Engineer: The surface this binder covers is mostly loops, with some strand and helix alongside, on UPF0235 protein JJ873_06270 from Maricaulis sp. The binder is a helical minibinder of 91 residues.

Target: MFETGSGQLDVRVRVTPKSAADSVEGLHVGADGKSALALRVRALPDKGKANKAVIALFADWARCAKRDIDVVRGATARIKTLRVSGSADQLTRIRQQLEALTHER

Starting binder: SRVFRILEDIVDAVNRKNFERGLRLARRLLREIRREGYSERVQRTARNLVYYLYLVVRRSREGASPVELEALDDMAWNYLSEGFYEVHKAQ

Predicted structure:
């Protein structure tokens, strides 16, 4: 679901656009067994609108700045990679929030 | 626009995993895109959307694995998302 680098955290997300609400849905496990953070957004699947909505939703959930989040892979795909930049303490807190989802399924 | 409305209906169908309806709508989308004179790039994106939705339907009926069906679904989704972008850009 995520990978840590120096000053950054890459997060794998699965996006369902054109939903009734913007919400973080927890862990999605694909048919291949790979995990992703499941996100629903109201935005249409237009990559500009959907990606903007995804960044805003993740920033709110993770309590970080939208400017520190980039879509680095999967701009037109359901499965995207978000790159979150930040301090070591901030990224550790976000990683722990993601890890908590793996115990809640 | 009519093309945008069809695209939205396809999203709804695919979100609900109603791939037979999605396929019918994608074929209608391709006809509308041709009728309205969109570029060959847009037409190709619509043709690929039709193709991958057709494969999801056919391979599902043939008992294909969940891994294969998910991959085909994801391919169809890529062309659906690209379709929104290309149609929006053409306006």
């Amino acid at each position: 679901m995520f990978e840590t680098g120096s000053g950054q955290l890459d997060v794998r997300v699965r996006v369902t656009p054109k939903s009734a609400a913007d919400s973080v849905e927890g862990l999605h496990v694909g048919a291949d067994g790979k995990s992703a953070l499941a996100l629903r957004v109201r935005a249409l699947p237009d990559k500009g609108k959907a990606n903007k909505a995804v960044i805003a939703l993740f920033a709110d959930w993770a309590r970080c700045a939208k400017r520190d989040i980039d879509v680095v892979r999967g701009a037109t795909a359901r499965i995207k990679t978000l790159r979150v930049s930040g301090s070591a303490d901030q990224l550790t807190r976000i990683r722990q929030q993601l890890e908590a989802l793996t115990h809640e399924r | 626009s009519r093309v945008f409305r069809i695209l939205e209906d396809i999203v709804d169908a695919v979100n609900r995993k109603n791939f037979e309806r999605g396929l019918r709508l994608a074929r209608r989308l391709l006809r509308e895109i041709r009728r309205e004179g969109y570029s060959e790039r847009v037409q190709r994106t619509a043709r690929n959307l039709v193709y991958y939705l057709y494969l999801v339907v056919r391979r599902s009926r043939e008992g294909a694995s969940p891994v294969e069906l998910e991959a085909l679904d994801d391919m169809a989704w890529n062309y659906l998302s690209e379709g929104f972008y290309e149609v929006h850009k053409a306006q």

How do they meet?

Analyst: Binder helix 1 lies against target P17, K18, L44 and P45. Helix 4 reaches from target A31, past R78, to the stretch from L44 to K47. Every structure and binding outcome here is computed rather than measured. Each design is compared with the template, the best design so far.

Engineer: What does N15Y in helix 1 do?

Analyst: It is predicted to weaken binding greatly. The asparagine hydrogen-bonds to the backbone of target P17. With tyrosine, the complex cannot be modelled reliably, so it is only an inference that the ring is too bulky to replace that small polar contact.

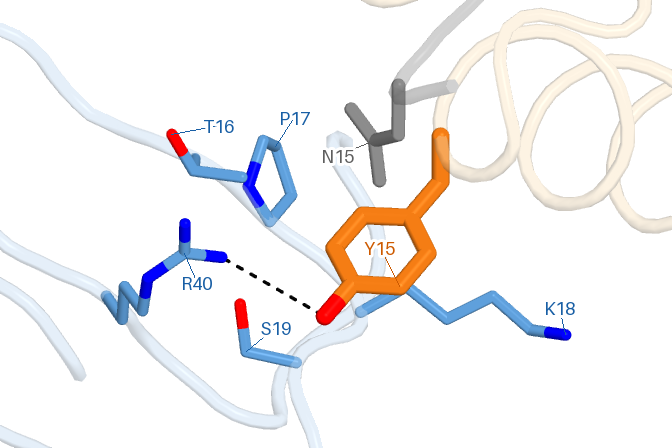
Binder mutation N15Y near target T16, P17 and K18, with the old side chain gray, the new one orange and target residues blue. Each close-up shows one of several predicted models, with close polar atoms joined by dashes; only those that persist from model to model count as bonds in the text.

Engineer: And P66A in helix 4?

Analyst: Predicted binding is essentially unchanged. Proline and alanine both just graze target A31, and the template keeps proline.

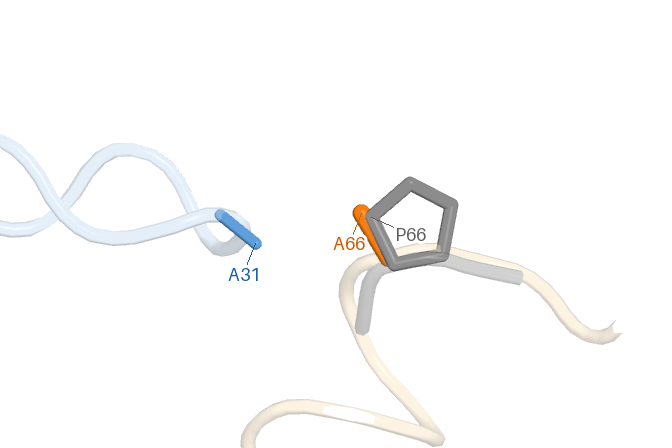
Binder mutation P66A beside target A31.

Engineer: What about E70D with D73I, further along that helix?

Analyst: The pair is predicted to weaken binding. Binder E70 rests against target G30 and A31 and hydrogen-bonds to the A31 backbone, whereas the shorter aspartate hardly reaches A31. Isoleucine at 73 gives up a salt bridge to target R78. New contacts appear elsewhere, with target A77 and D46, but apparently do not compensate. Either mutation could be responsible.

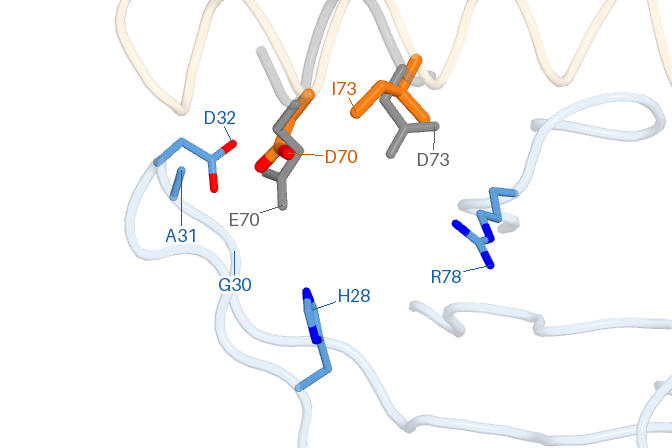
Binder mutations E70D and D73I with target G30, A31, D32 and R78.

Engineer: How does D74P fare?

Analyst: It is predicted to weaken binding sharply. Position 74 loses its salt bridge to target R78, and binder E70 loses its hold on target G30 and A31, although binder W77 gains contact with target P45. Proline lacks the backbone hydrogen a helix needs, so it may distort helix 4.

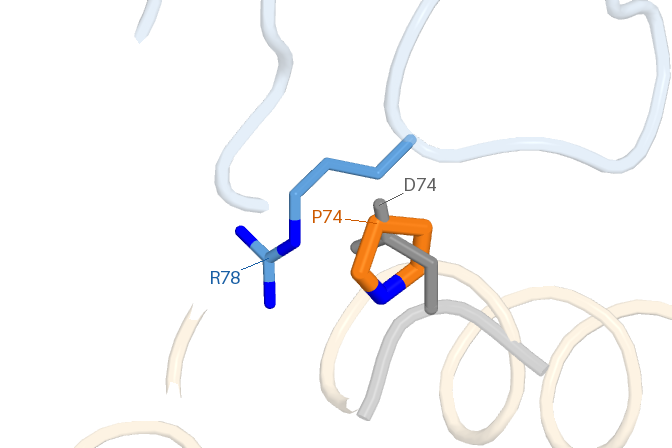
Binder mutation D74P beside target R78.

Engineer: What happens with H88R, near the end of helix 4?

Analyst: This mutation is predicted to strengthen binding. Histidine only brushes target D46, while arginine lies against it and forms a salt bridge. Its reach and positive charge plausibly outweigh having target K49, also positive, nearby. R88 joins the template.

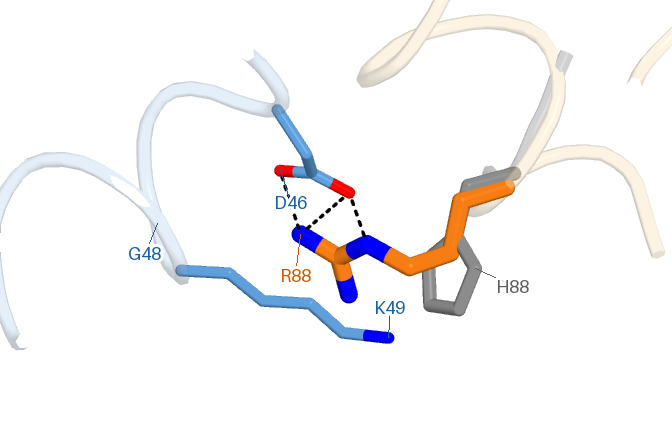
Binder mutation H88R with target D46, G48 and K49.

Engineer: And reversing a charge in a binder loop, with K17E?

Analyst: Binding is expected to stay about the same. Neither side chain holds a stable target contact in this comparison, which may be why the charge matters little. Lysine stays.

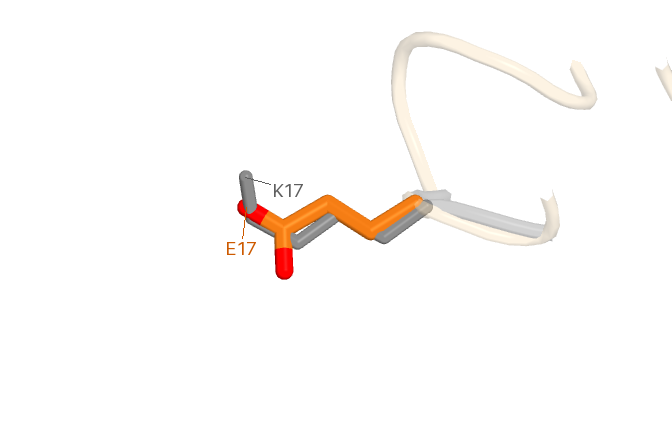
Binder mutation K17E, with no target residue near enough to draw.

Engineer: What does V67N in helix 4 give?

Analyst: Weaker predicted binding. Valine sits against target A31, and asparagine trades that for a hydrogen bond to the backbone of target D32. A polar group must shed water to make such a bond, so the exchange may not repay the lost nonpolar contact.

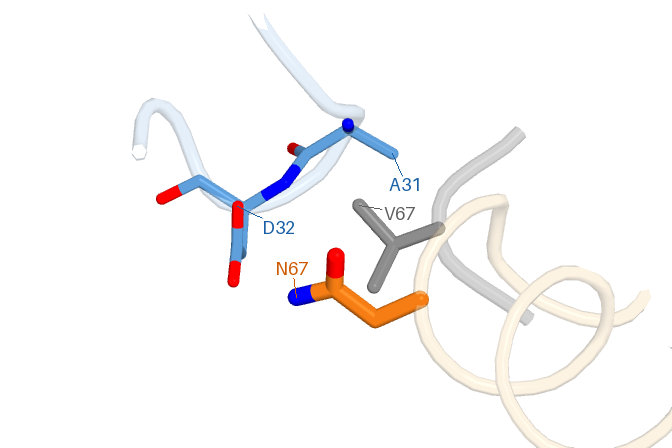
Binder mutation V67N beside target A31 and D32.

Engineer: Suppose E8Q in helix 1 comes with E70F?

Analyst: Together they are predicted to weaken binding. Glutamine at 8 preserves the contacts with target K18 and L44. Phenylalanine at 70 leaves target G30 and A31, cannot make the side-chain hydrogen bond, and only skims target R78 and I79. That points toward position 70, without isolating it.

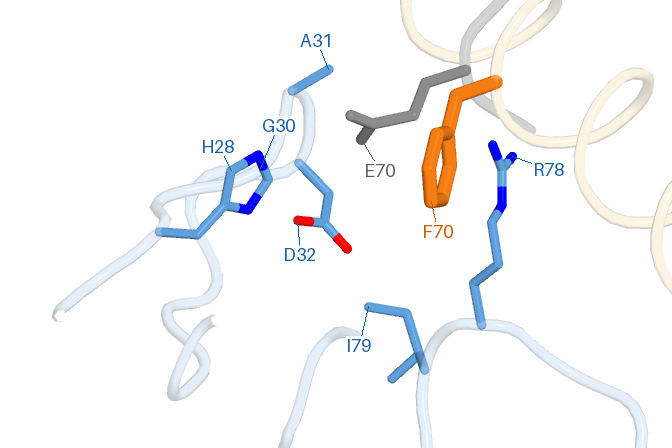
Binder mutation E70F with target G30, A31, R78 and I79.

Engineer: How about P66M with E70Q?

Analyst: Binding is predicted to weaken here too. Methionine, like proline, makes only marginal contact with target A31. Glutamine removes a negative charge near target D32, yet loses the glutamate's packing and backbone hydrogen bond. Three different replacements of binder E70 now share that loss, suggesting that both length and the carboxylate matter, though each comes with a second mutation.

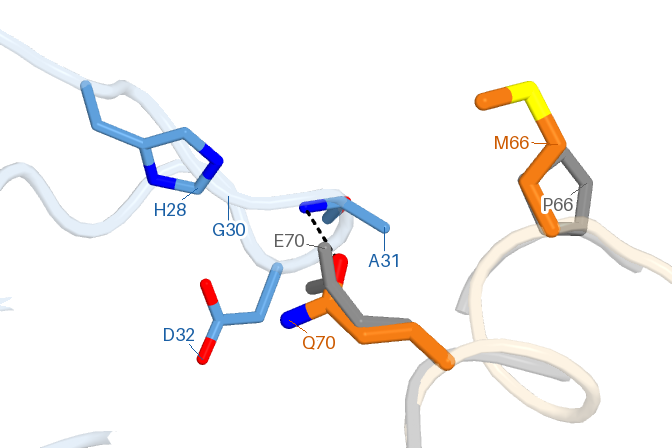
Binder mutations E70Q and P66M with target H28, G30, A31 and D32.

Engineer: What comes of V14L in helix 1 together with D74N?

Analyst: The combination is predicted to strengthen binding, and both mutations enter the template. Valine at 14 has a faint contact with target R78, and leucine has no steady one. At 74, a salt bridge to R78 becomes a neutral hydrogen bond. Binder D73 already pairs with that arginine, so a second acid may be unnecessary, or leucine may stabilize its own helix. The contacts do not settle it.

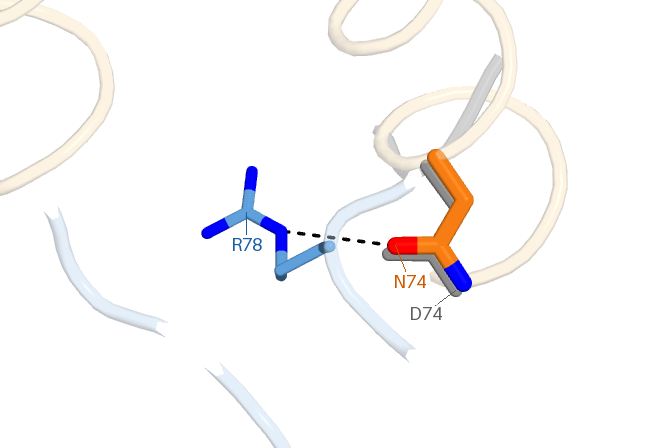
Binder mutation D74N beside target R78.

Engineer: And N78Y, on the binder's helix 4?

Analyst: It leaves predicted binding about where it is. Asparagine lightly touches target T76 and A77, while tyrosine settles against T76, as does binder E82. The added contact brings no clear benefit, so asparagine remains.

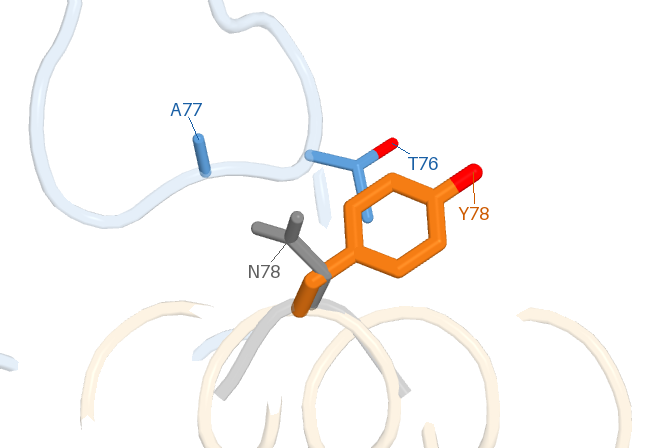
Binder mutation N78Y beside target T76 and A77.

Engineer: What about E8Y with N74D?

Analyst: These are predicted to weaken binding. Tyrosine at 8 keeps contact with target L44 but loses target K18. Aspartate at 74 restores the salt bridge to target R78, and binder K17 now sits near that like-charged arginine. The cost could come from either mutation.

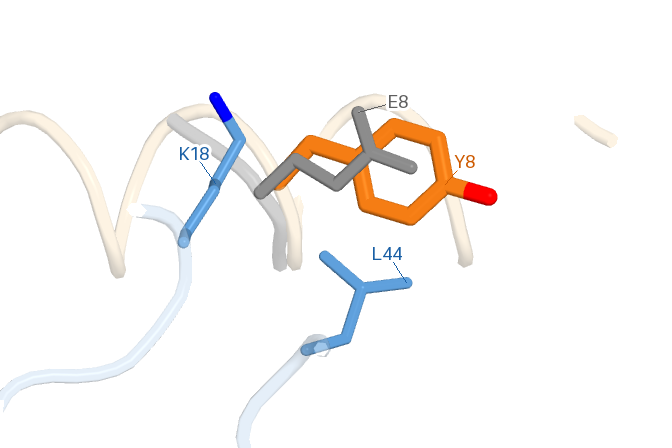
Binder mutation E8Y with target K18 and L44.

Engineer: And if N74D is paired with R88K?

Analyst: Again the prediction is weaker binding. Lysine keeps the salt bridge to target D46 but lacks the arginine's packing against it, while position 74 swaps its hydrogen bond to target R78 for a salt bridge. Charge pairing alone seems insufficient. Both designs that restore D74 fall behind, which fits a preference for asparagine without proving it.

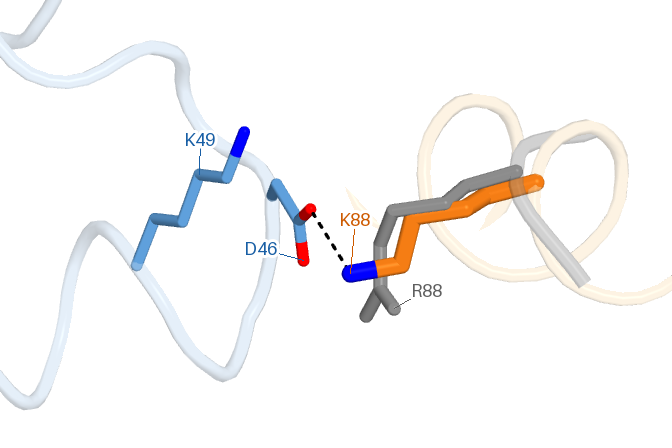
Binder mutation R88K with target D46 and K49.

Engineer: How does P66A behave on the present template?

Analyst: No appreciable change in binding is predicted. Either residue remains at the fringe of target A31, so position 66 appears to contribute little there. Proline is retained.

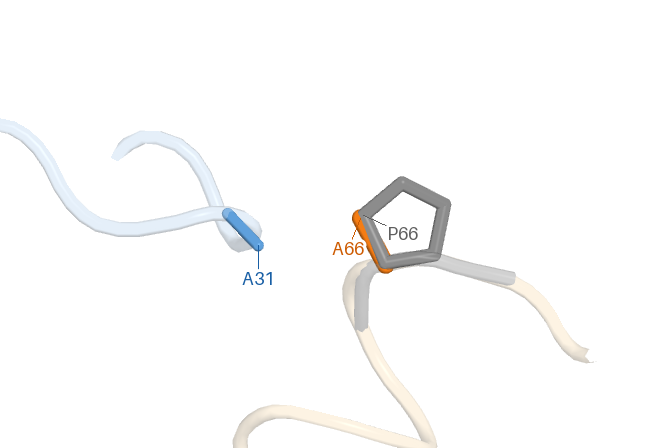
Binder mutation P66A next to target A31.

Engineer: What do N15Q and F84G do together?

Analyst: They are predicted to weaken binding severely. Glutamine at 15 still bonds to the backbone of target P17. In helix 4, however, glycine removes a ring that covers target L44, P45 and D46, leaving a trace of contact with D46. The interface shifts as well: binder S81 and Y85 gain contacts, but binder D12 loses its packing against target K18, and binder N74 its bond to target R78. The missing ring and glycine's flexibility are the likelier causes, though N15Q may contribute.

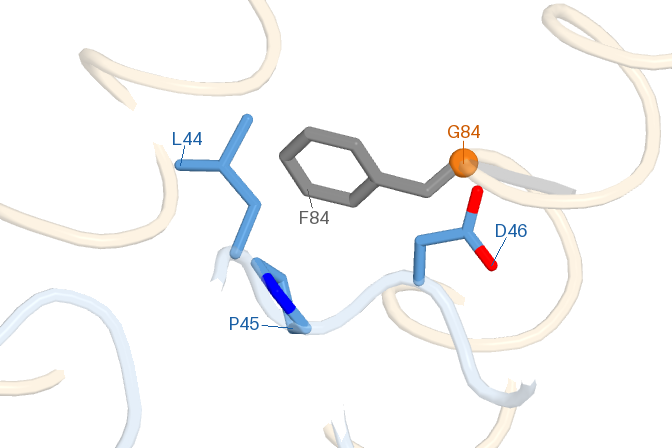
Binder mutation F84G with target L44, P45 and D46.

Engineer: And D12Y in helix 1?

Analyst: That is predicted to weaken binding. Aspartate lies against target K18 and forms a salt bridge with it, while tyrosine finds no lasting partner. Binder W77 picks up target A77, but this apparently cannot replace the charge pair.

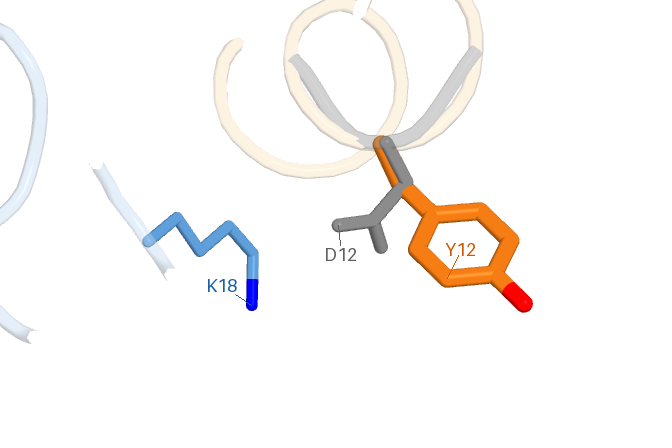
Binder mutation D12Y beside target K18.

Engineer: What is the effect of W77F in helix 4?

Analyst: Binding is predicted to strengthen, and F77 is carried forward. Tryptophan contacts target P17, P45 and R78. Phenylalanine keeps these and adds target A77, while binder S81 comes to rest against P45. The smaller ring probably lets the helix sit more snugly against this proline-lined patch.

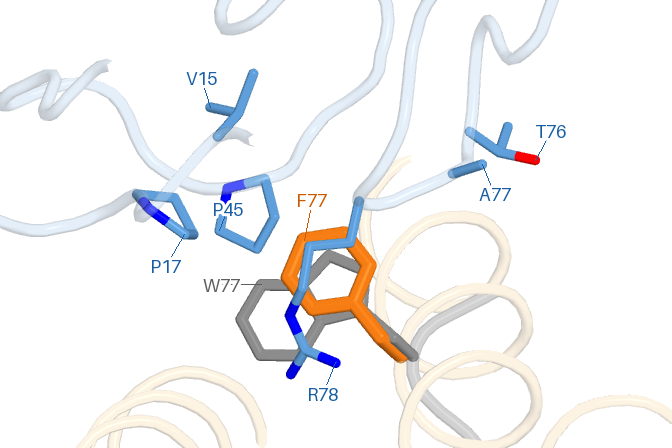
Binder mutation W77F among target P17, P45, A77 and R78.

Engineer: And F77E at the same position?

Analyst: It is predicted to weaken binding. Glutamate forms a salt bridge with target R78 but abandons target P17, P45 and A77. Although binder N15 gains a bond to R78, binder D73 and N74 lose theirs, and binder S81 loses its packing against P45. The site seems to suit a nonpolar ring better than another partner for the arginine.

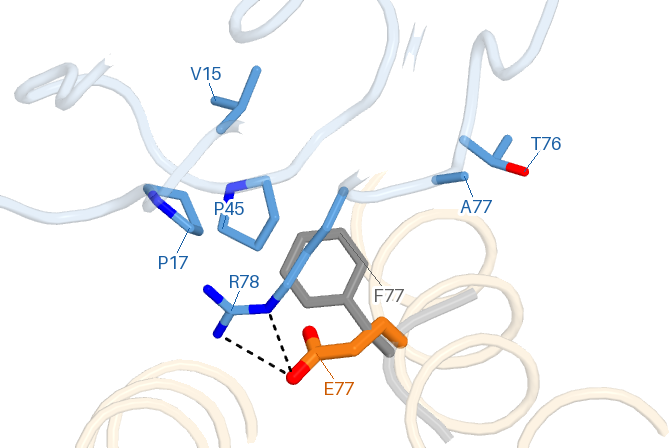
Binder mutation F77E among target P17, P45, A77 and R78.

Engineer: Which design comes out best overall?

Analyst: The one carrying V14L, D74N, W77F and H88R. It is predicted to bind far more strongly than the starting binder, and its interface is modelled with confidence.

Final binder: SRVFRILEDIVDALNRKNFERGLRLARRLLREIRREGYSERVQRTARNLVYYLYLVVRRSREGASPVELEALDNMAFNYLSEGFYEVRKAQ

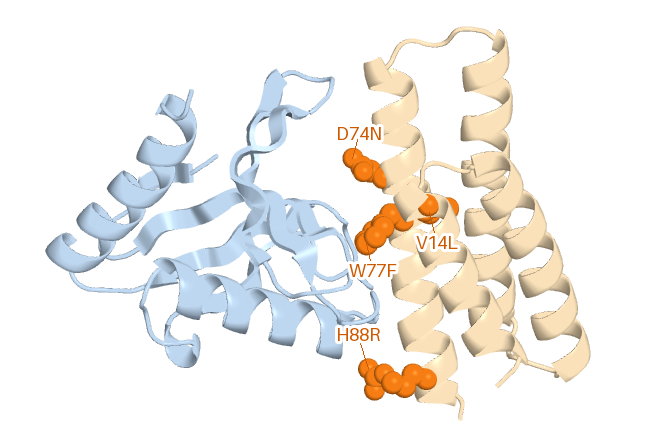
The whole final complex, with the target pale blue, the binder pale orange and the side chains that differ from the start as orange spheres.

Engineer: So what does this target want from a binder?

Analyst: The predictions favor aromatic packing around target P45. At binder position 77, phenylalanine does better than the larger tryptophan or a charged glutamate. Binder F84 appears to be another anchor, over target L44 to D46, though that evidence comes from a double mutation.

Around those rings, they favor well-fitted polar side chains: binder D12 for target K18, binder N15 for the backbone of target P17, and binder R88 for target D46. At target A31, nonpolar valine at binder position 67 beats asparagine. Paired mutations suggest, less firmly, keeping binder E70 for the A31 backbone and meeting target R78 with an acid at 73 and a neutral amide at 74.

They disfavor tyrosine at binder positions 12 and 15, proline within helix 4 at 74, and probably glycine at 84. The mutations at binder positions 17, 66 and 78 make little difference. Above all, the predictions argue against giving up nonpolar packing to gain a hydrogen bond or salt bridge, as at positions 67 and 77.